Q: An exposed phenylalanine sits among the helices at this site. What protein does it belong to?

A: The target is a Crp/Fnr family transcriptional regulator from Sphingobacteriaceae, possibly just one domain of it. Every structure and outcome here is computed, and none rests on a binding measurement.

Q: The target sequence is: MPLSNKYIVAIQHKILEIYPGEVLDYYLLENNTPVISQNSLLSFLGVYTGGSEKVFFPEEKKMISFQTDSGTIEVGIPAEMLPLICVGFADFGISNMHYKGISENAFRLLISLSLSGLSSLIDETKAEE

The starting design, a 74-residue minibinder, is: DRARRYVKLVIRLAIKFLRRLKAIAESSGDDDDARELRAMLRRYAKPVRRLVRMPVMDDEERRELLDELDRIEA

Folding the sequences together gives this model.
């Protein structure tokens, strides 16, 4: 039986409210890898162009295709890569001022990763196994 | 300890970004863009200073990072 079509499954889903009304979709995968939905990150940042998103993910092989708790297939960003990705988007938005809103969203997210939210959740999730 | 490393990584990346923001503002030929970029630099430096003052920083590391932020905002 071919196993190449099997996707790793999310065993936990949380909606992380970074700011009021502005959320990210967090998943814990069955191998205990915490990920952020790539699509939710792009929506959070206000990035809507399909081709340009790949420029900000230099290690595409580190992205994980997985099956969500609702059965859909999504792409996950390992949570530990999120600060680097945020900086990449922040740099993009200051290189072209038409996209300064993306830079502002990315920088605000970068700072929020340290204050209390996602970094604490990442530590606690990995400890729970 | 991983949380400490994560916070330090965020601070390092934020400061690298602020250096780049300053450089772009100084090289801008458009006065309105330069003014906006300098305003962004001042707005963004404040939360970075707050992070640098967290207990995860030892006194010497904190002093060095605050001095760097002072140079960036100068």
């Amino acid at each position: 039986m071919p196993l190449s079509n099997k996707y790793i499954v999310a065993i936990q889903h949380k909606i992380l409210e970074i700011y009021p009304g502005e959320v990210l979709d967090y998943y814990l995968l069955e191998n205990n890898t915490p990920v952020i939905s790539q699509n939710s990150l792009l929506s959070f940042l206000g990035v809507y162009t399909g081709g340009s998103e790949k420029v900000f993910f230099p290690e595409e092989k580190k992205m994980i295709s997985f099956q969500t708790d609702s059965g859909t297939i999504e792409v996950g960003i390992p949570a530990e890569m999120l600060p680097l990705i945020c900086v990449g988007f922040a740099d993009f938005g200051i290189s072209n001022m038409h996209y300064k809103g993306i830079s502002e969203n990315a920088f605000r997210l970068l700072i929020s990763l340290s204050l209390s939210g996602l970094s604490s959740l990442i530590d606690e999730t990995k400890a729970e196994e | 300890d991983r949380a400490r490393r994560y916070v330090k990584l965020v601070i390092r990346l934020a400061i690298k970004f602020l250096r780049r923001l300053k450089a772009i503002a100084e090289s801008s030929g458009d006065d309105d863009d330069a003014r906006e970029l300098r305003a962004m630099l001042r707005r963004y430096a404040k939360p970075v200073r707050r992070l640098v003052r967290m207990p995860v920083m030892d006194d010497e590391e904190r002093r060095e990072l605050l001095d760097e932020l002072d140079r960036i905002e100068a």

How do they meet?

A: Binder helix 1 runs along the target from Pro83 to Ile94, and helix 2 from Met97 to Leu115. Both touch that phenylalanine, Phe107. Each variant is made from the best design so far, the incumbent, and compared with it.

Q: What does Leu51→Phe do in binder helix 2?

A: It is predicted to destabilize the complex. Leu51 rests against target Ile111, Ser114 and Leu115, and the phenylalanine loses Ile111. A flat, rigid ring probably fits this spot less well than a branched chain.

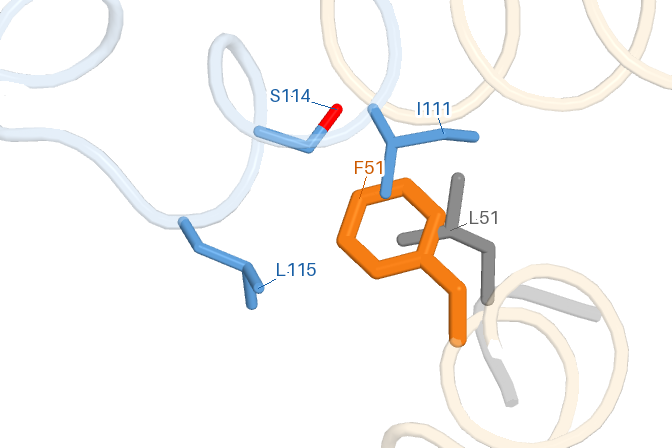
Leu51→Phe beside Ile111, Ser114 and Leu115, with the old side chain gray, the new one orange and target residues blue. Only one of the repeated predictions is pictured each time, with dashes for its possible hydrogen bonds; only those that persist from model to model count as bonds in the text.

Q: And Val10→Asp in helix 1, with Arg43→Leu and Tyr44→Pro in helix 2?

A: Together they are predicted to destabilize the complex greatly, leaving no reliable placement for the binder. Val10 normally touches target Pro83 and Leu110, Arg43 forms a salt bridge with Glu104, and Tyr44 lies against Glu104 and Phe107. A buried charge, a lost ion pair and a helix-breaking proline are all plausible causes.

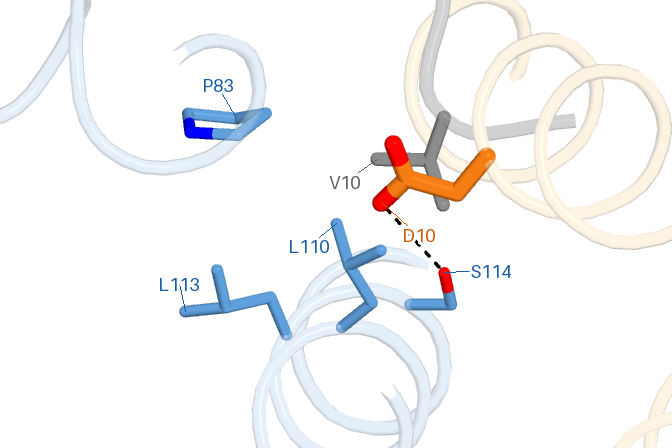
Val10→Asp with target Pro83, Leu110, Leu113 and Ser114.

Q: What about Leu37→Met in helix 2?

A: The prediction is a less stable complex. Both side chains touch target Met97, so the contacts don't explain the loss. Methionine's greater flexibility may make it costlier to hold in place.

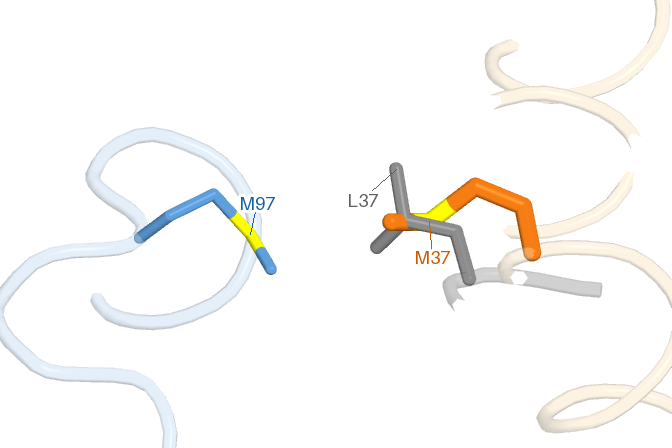
Leu37→Met with target Met97.

Q: How do Ala3→Asn, Val10→Met and Leu13→Ala fare in helix 1?

A: They are predicted to destabilize the complex severely. Position 3 loses its backbone hydrogen bond to target Asp123 and only grazes Gly117. Met10 reaches further, adding Leu113 and Ser114, while Ala13 gives up Leu84 and Val87 and picks up Leu110. Binder Tyr6 loses Leu113 and Ser119, and Phe17 loses Asp91. The helix may be reseating, though no single mutation can be blamed.

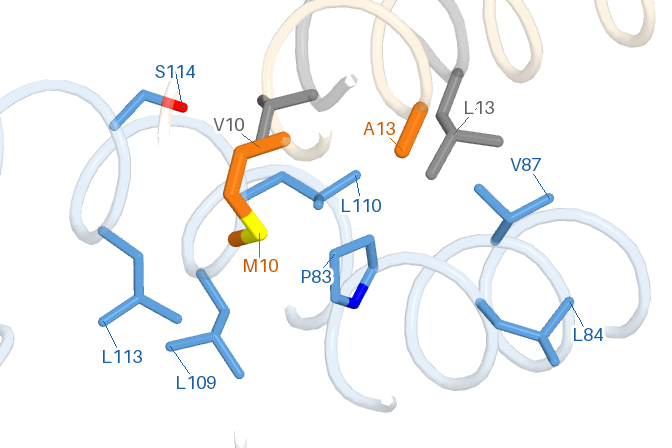
Val10→Met and Leu13→Ala among target Pro83, Leu84, Val87, Leu110, Leu113 and Ser114.

Q: What follows from Phe17→Asp, Arg43→Gln and Tyr44→Phe?

A: A large destabilization is predicted, and the binding arrangement becomes uncertain. In the incumbent, Phe17 of helix 1 sits among target Ala90, Asp91, Ile94 and Phe107. Aspartate would bring negative charge into a mostly nonpolar pocket beside another acid. However, the Arg43 salt bridge and Tyr44 hydroxyl go too, so the cause isn't isolated.

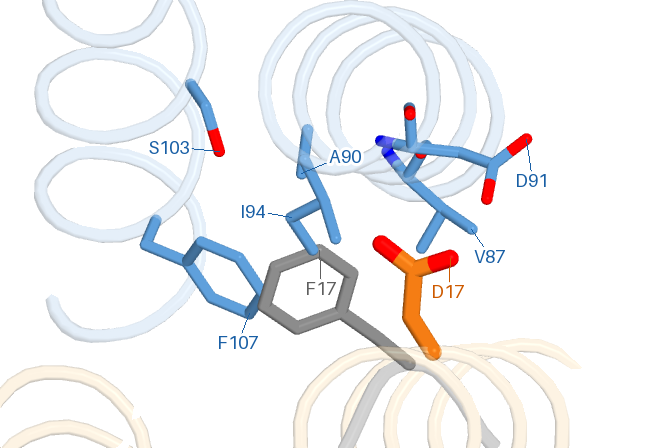
Phe17→Asp with target Ala90, Asp91, Ile94 and Phe107.

Q: What does Leu37→Ile do?

A: This mutation is predicted to destabilize the complex. Isoleucine has no lasting contact with target Met97, although binder Tyr6 gains a hydrogen bond to the Ala79 backbone. Branching nearer the backbone may shorten its reach and suit the helix less.

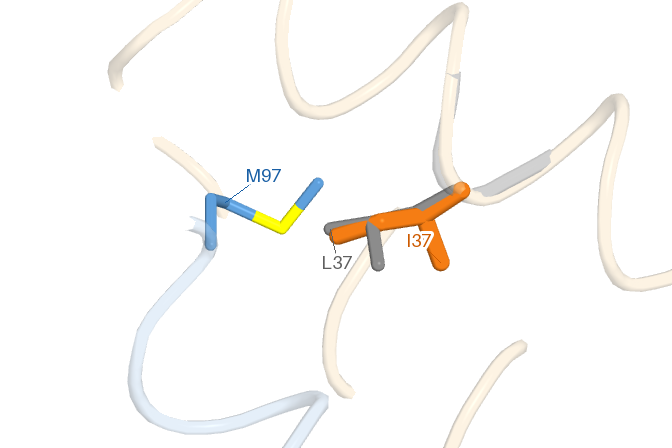
Leu37→Ile with target Met97.

Q: And Arg20→Phe in helix 1?

A: The complex is predicted to be far less stable, with no trustworthy docking. Arg20 makes a salt bridge to target Asp91 and a hydrogen bond to Ser95. Phenylalanine can make neither, which suggests that this polar edge needs a complementary partner.

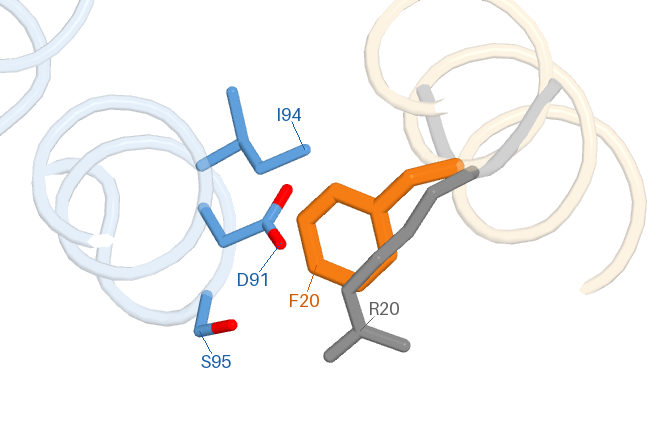
Arg20→Phe laid onto the earlier design's pose, with target Asp91, Ile94 and Ser95.

Q: What happens with Val7→Met, Ala14→Lys and Arg20→Lys, all in helix 1?

A: They are predicted to destabilize the complex sharply, and the binder finds no clear position. Val7 ordinarily touches target Ser114, and Ala14 faces Phe107, an awkward place for a charge. Lys20 keeps arginine's charge but lacks its forked hydrogen-bonding tip. This variant can't tell us whether lysine alone would serve there.

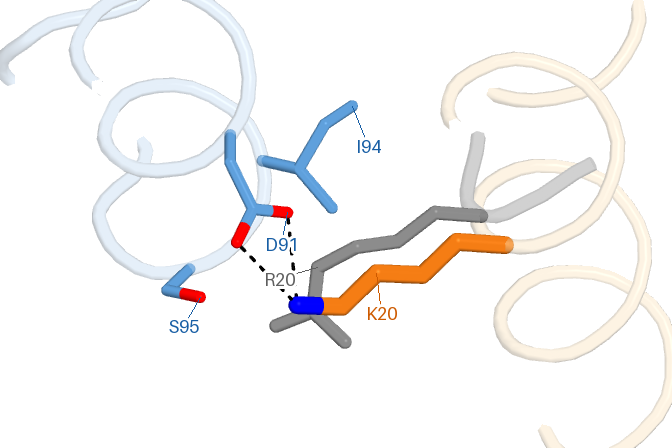
Arg20→Lys with target Asp91, Ile94 and Ser95.

Q: How about Val7→Gln, Ala14→Val and Phe17→Tyr?

A: The predicted result is a heavily destabilized complex. Gln7 hydrogen-bonds to the target's Ser114 backbone and touches Gly117, Val14 adds Leu110, and Tyr17 trades its Asp91 contact for a hydrogen bond to Ser103. Meanwhile binder Tyr6 loses Leu113 and Ser119, and Val10 loses Leu110. The new hydrogen bonds apparently don't make up for the disturbed packing.

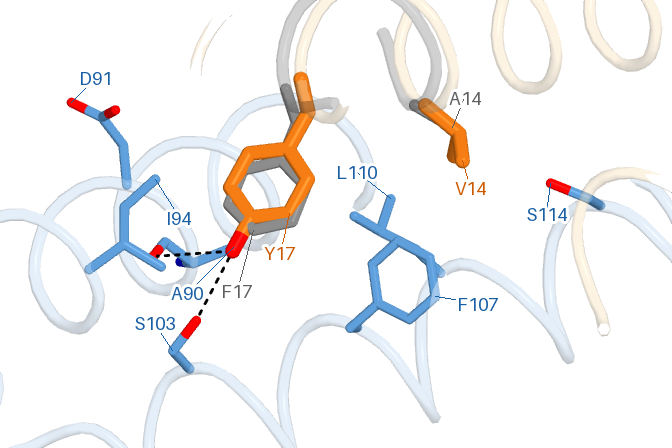
Phe17→Tyr and Ala14→Val with target Ala90, Ile94, Ser103, Phe107 and Leu110.

Q: What does Leu37→Phe do?

A: It is predicted to destabilize the complex. The ring still touches target Met97, and binder Tyr6 again bonds to the Ala79 backbone, so the contacts show no obvious defect. With methionine and isoleucine also losing, leucine's particular shape seems to matter.

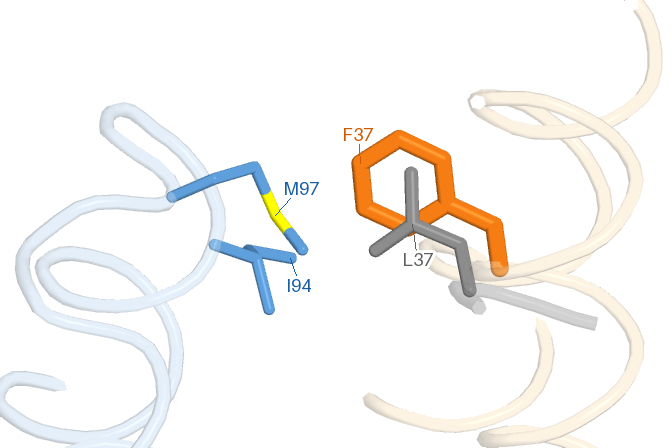
Leu37→Phe with target Ile94 and Met97.

Q: And Leu13→Val?

A: Predicted stability is essentially unchanged, so the incumbent stays. Valine keeps target Pro83 and Val87 and exchanges Leu84 for Leu110, while binder Tyr6 picks up Glu80 and the Ala79 backbone. This nonpolar patch seems to tolerate a somewhat smaller branched residue.

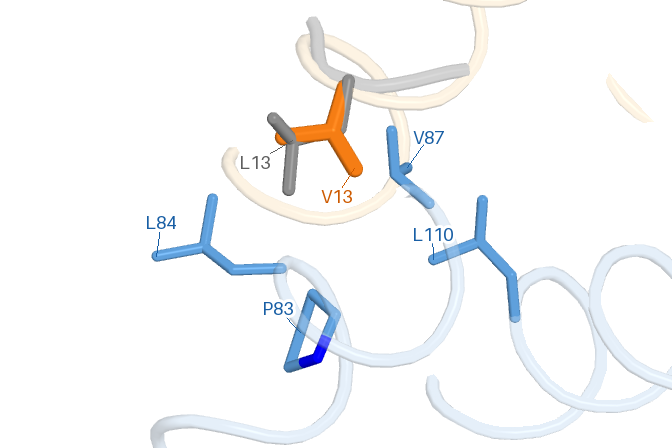
Leu13→Val with target Pro83, Leu84, Val87 and Leu110.

Q: What does Phe17→Tyr do by itself?

A: It is predicted to destabilize the complex greatly. The ring keeps target Ala90, Ile94 and Phe107, loses Asp91 and hydrogen-bonds to Ser103. Binder Arg20 loses its bond to Ser95, Asp1 comes near the like-charged Asp123, and Met40 meets Lys100. The added hydroxyl probably costs more to bury than its bond returns, and it could account for the earlier Tyr17 variant's loss too.

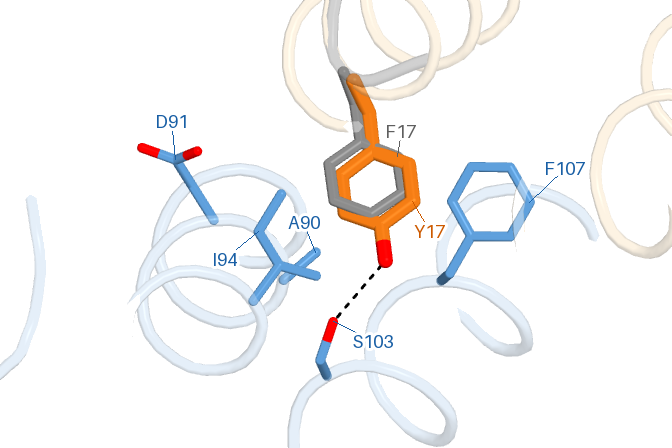
Phe17→Tyr with target Ala90, Asp91, Ile94, Ser103 and Phe107.

Q: What about Ala3→Asp and Ile24→Phe in helix 1, with Glu36→Gln in helix 2?

A: A much less stable complex is predicted. Asp3 puts negative charge near target Asp123 in place of a backbone hydrogen bond. Phe24 keeps Ile94 and adds Ser95, which binder Arg20 releases. Gln36 keeps Met97 but reduces a salt bridge with Lys100 to a hydrogen bond, and binder Met40 also meets that lysine. Poorer charge matching is a plausible, unisolated cause.

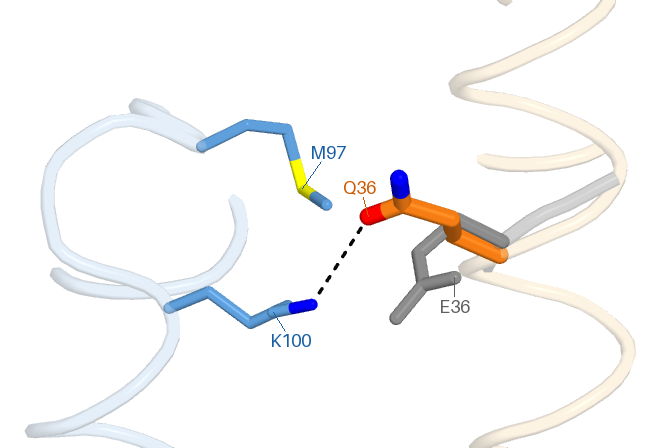
Glu36→Gln with target Met97 and Lys100.

Q: And Arg20→Tyr?

A: It is predicted to destabilize the complex severely, with no dependable binding geometry. Tyrosine can donate a hydrogen bond but cannot form the salt bridge to target Asp91. Taken with the phenylalanine result, this points to a need for arginine's charge or flexible reach.

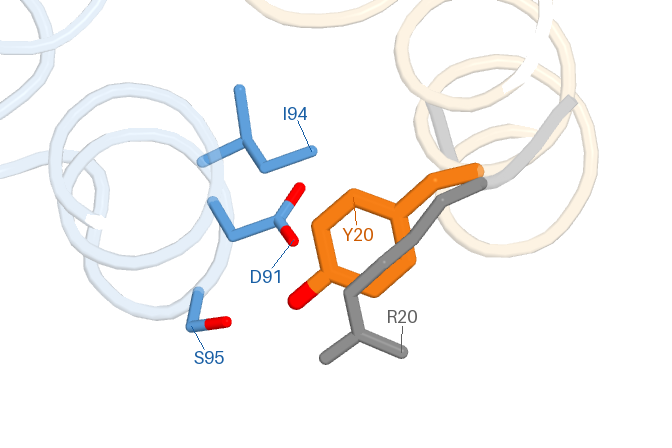
Arg20→Tyr laid onto the earlier design's pose, with target Asp91, Ile94 and Ser95.

Q: How do Arg2→Lys, Ala14→Phe and Leu51→Val fare?

A: They are predicted to destabilize the complex by a wide margin. Position 2, early in helix 1, loses its faint contact with the target. Phe14 extends from Phe107 to Leu110 and Ile111, but Val51 loses Ile111, binder Val7 loses Ser114, and Val10 loses Leu110. The ring may wedge the helix away, or the shortened Val51 may be responsible.

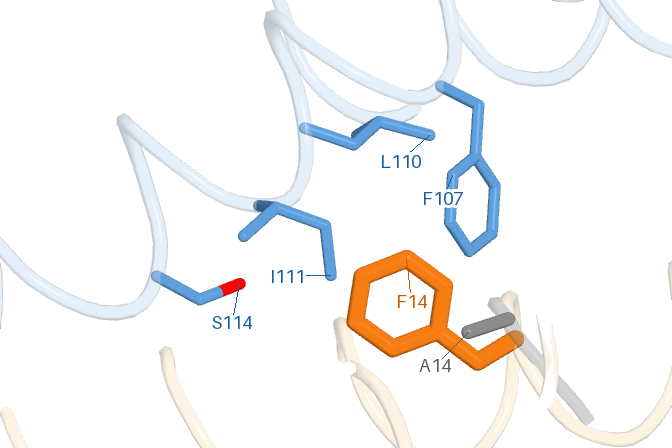
Ala14→Phe with target Phe107, Leu110, Ile111 and Ser114.

Q: What does Arg2→Asn do?

A: Predicted stability stays about level, and the mutation isn't kept. Arg2 only brushes target Asp123 and Lys126, and asparagine has no persistent partner. Elsewhere, binder Asp33 meets Met97. Position 2 seems peripheral.

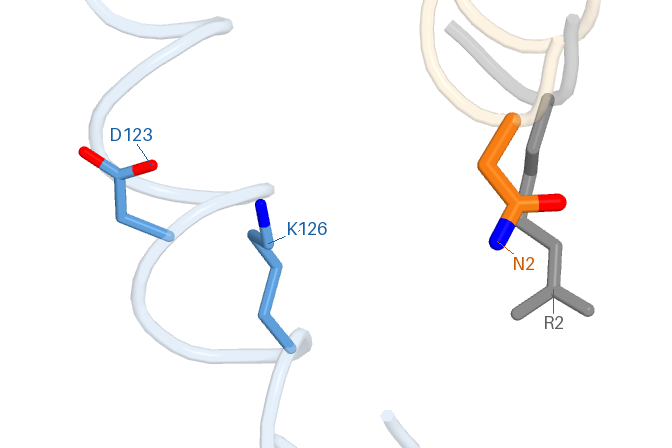
Arg2→Asn with target Asp123 and Lys126.

Q: What about Ala3→Arg, Leu9→Tyr and Ala14→Leu in helix 1?

A: They are predicted to stabilize the complex, and this variant becomes the incumbent. Arg3 swaps the backbone bond to target Asp123 for contact and a hydrogen bond with Ser120. Tyr9 keeps Pro83, and Leu14 spans Phe107, Leu110 and Ile111. Binder Met40 gains Met97, and Pro47 gains Phe107.

Leucine may fill spare nonpolar space without phenylalanine's bulk, but the three mutations share the credit. The gain comes despite binder Tyr6 losing Leu113, Phe17 losing Asp91 and Arg20 losing Ser95, so those contacts look dispensable.

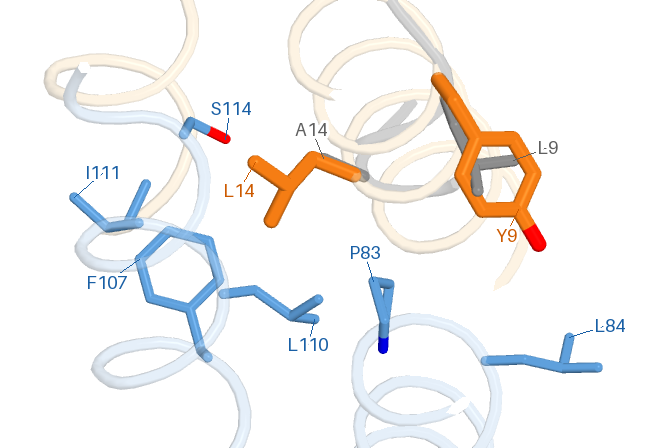
Ala14→Leu and Leu9→Tyr with target Pro83, Leu84, Phe107, Leu110 and Ile111.

Q: And Met54→Gln, in the loop after helix 2?

A: This mutation is predicted to stabilize the complex, and it joins the incumbent. Methionine only skims target Ser114, whereas glutamine hydrogen-bonds to its backbone. An amide probably suits this edge because it can satisfy an exposed backbone group. Binder Tyr6 also shifts from Ser119 to Gly117 and Leu118, and Arg3 lies less closely against Ser120.

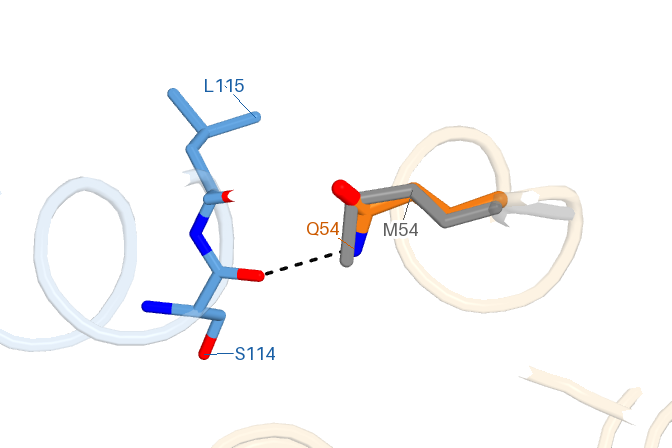
Met54→Gln with target Ser114 and Leu115.

Q: What do Val7→Tyr, Leu13→Val and Arg43→Tyr do?

A: They are predicted to destabilize the complex greatly, leaving the binder's placement unresolved. In this incumbent, Val7 touches target Ser114, Leu13 touches Pro83 and Val87, and Arg43 has no regular partner. Since Leu13→Val was neutral in the starting design, crowding by Tyr7 is a reasonable suspect, though untested alone.

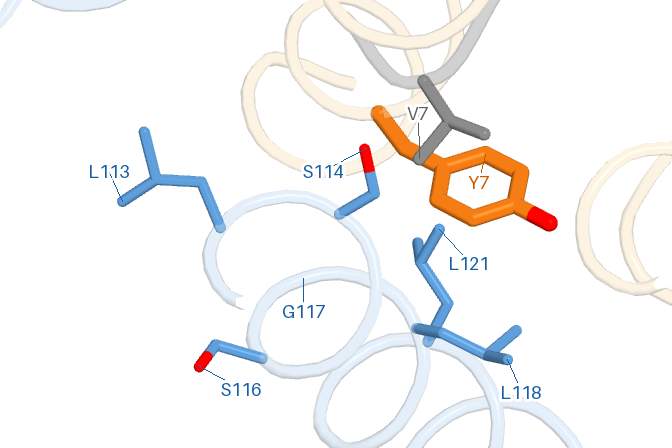
Val7→Tyr with target Leu113, Ser114, Ser116, Gly117 and Leu118.

Q: Which design is best overall?

A: The one carrying Ala3→Arg, Leu9→Tyr, Ala14→Leu and Met54→Gln. It is predicted to form a far more stable complex than the start, with a confidently modelled interface.

Its sequence is: DRRRRYVKYVIRLLIKFLRRLKAIAESSGDDDDARELRAMLRRYAKPVRRLVRQPVMDDEERRELLDELDRIEA

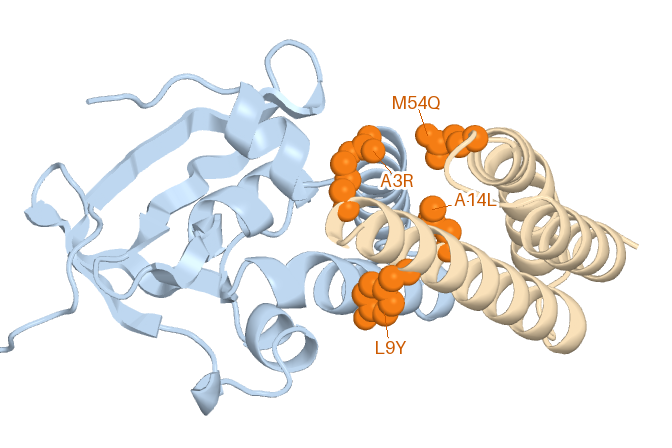
The whole final complex, with the target pale blue, the binder pale orange and side chains that differ from the start as orange spheres.

Q: What does this target want from a binder?

A: The predictions favor a closely fitted nonpolar core. Binder Phe17 sits among target Ala90, Ile94 and Phe107, with Leu14, Tyr44, Pro47 and Val48 also surrounding Phe107. Tyr6, Tyr9, Val10 and Leu13 cover target Pro83, and valine can serve at 13. Leucine is preferred at 37, against Met97, and at 51, against Ile111 and Leu115.

At the rim, they favor matched polar partners: binder Arg20 for target Asp91, and Gln54 for the Ser114 backbone. Glu36 pairing with Lys100 and Arg3 bonding to Ser120 and the Ser116 backbone fit that pattern, though neither is tested alone.

They disfavor a hydroxyl on the ring at 17, aromatic rings at 20, and phenylalanine at 37 or 51. With less certainty, because these come from combined mutations, they also argue against charges at 10, 14 or 17, an acid at 3, proline at 44 and bulky side chains at 7.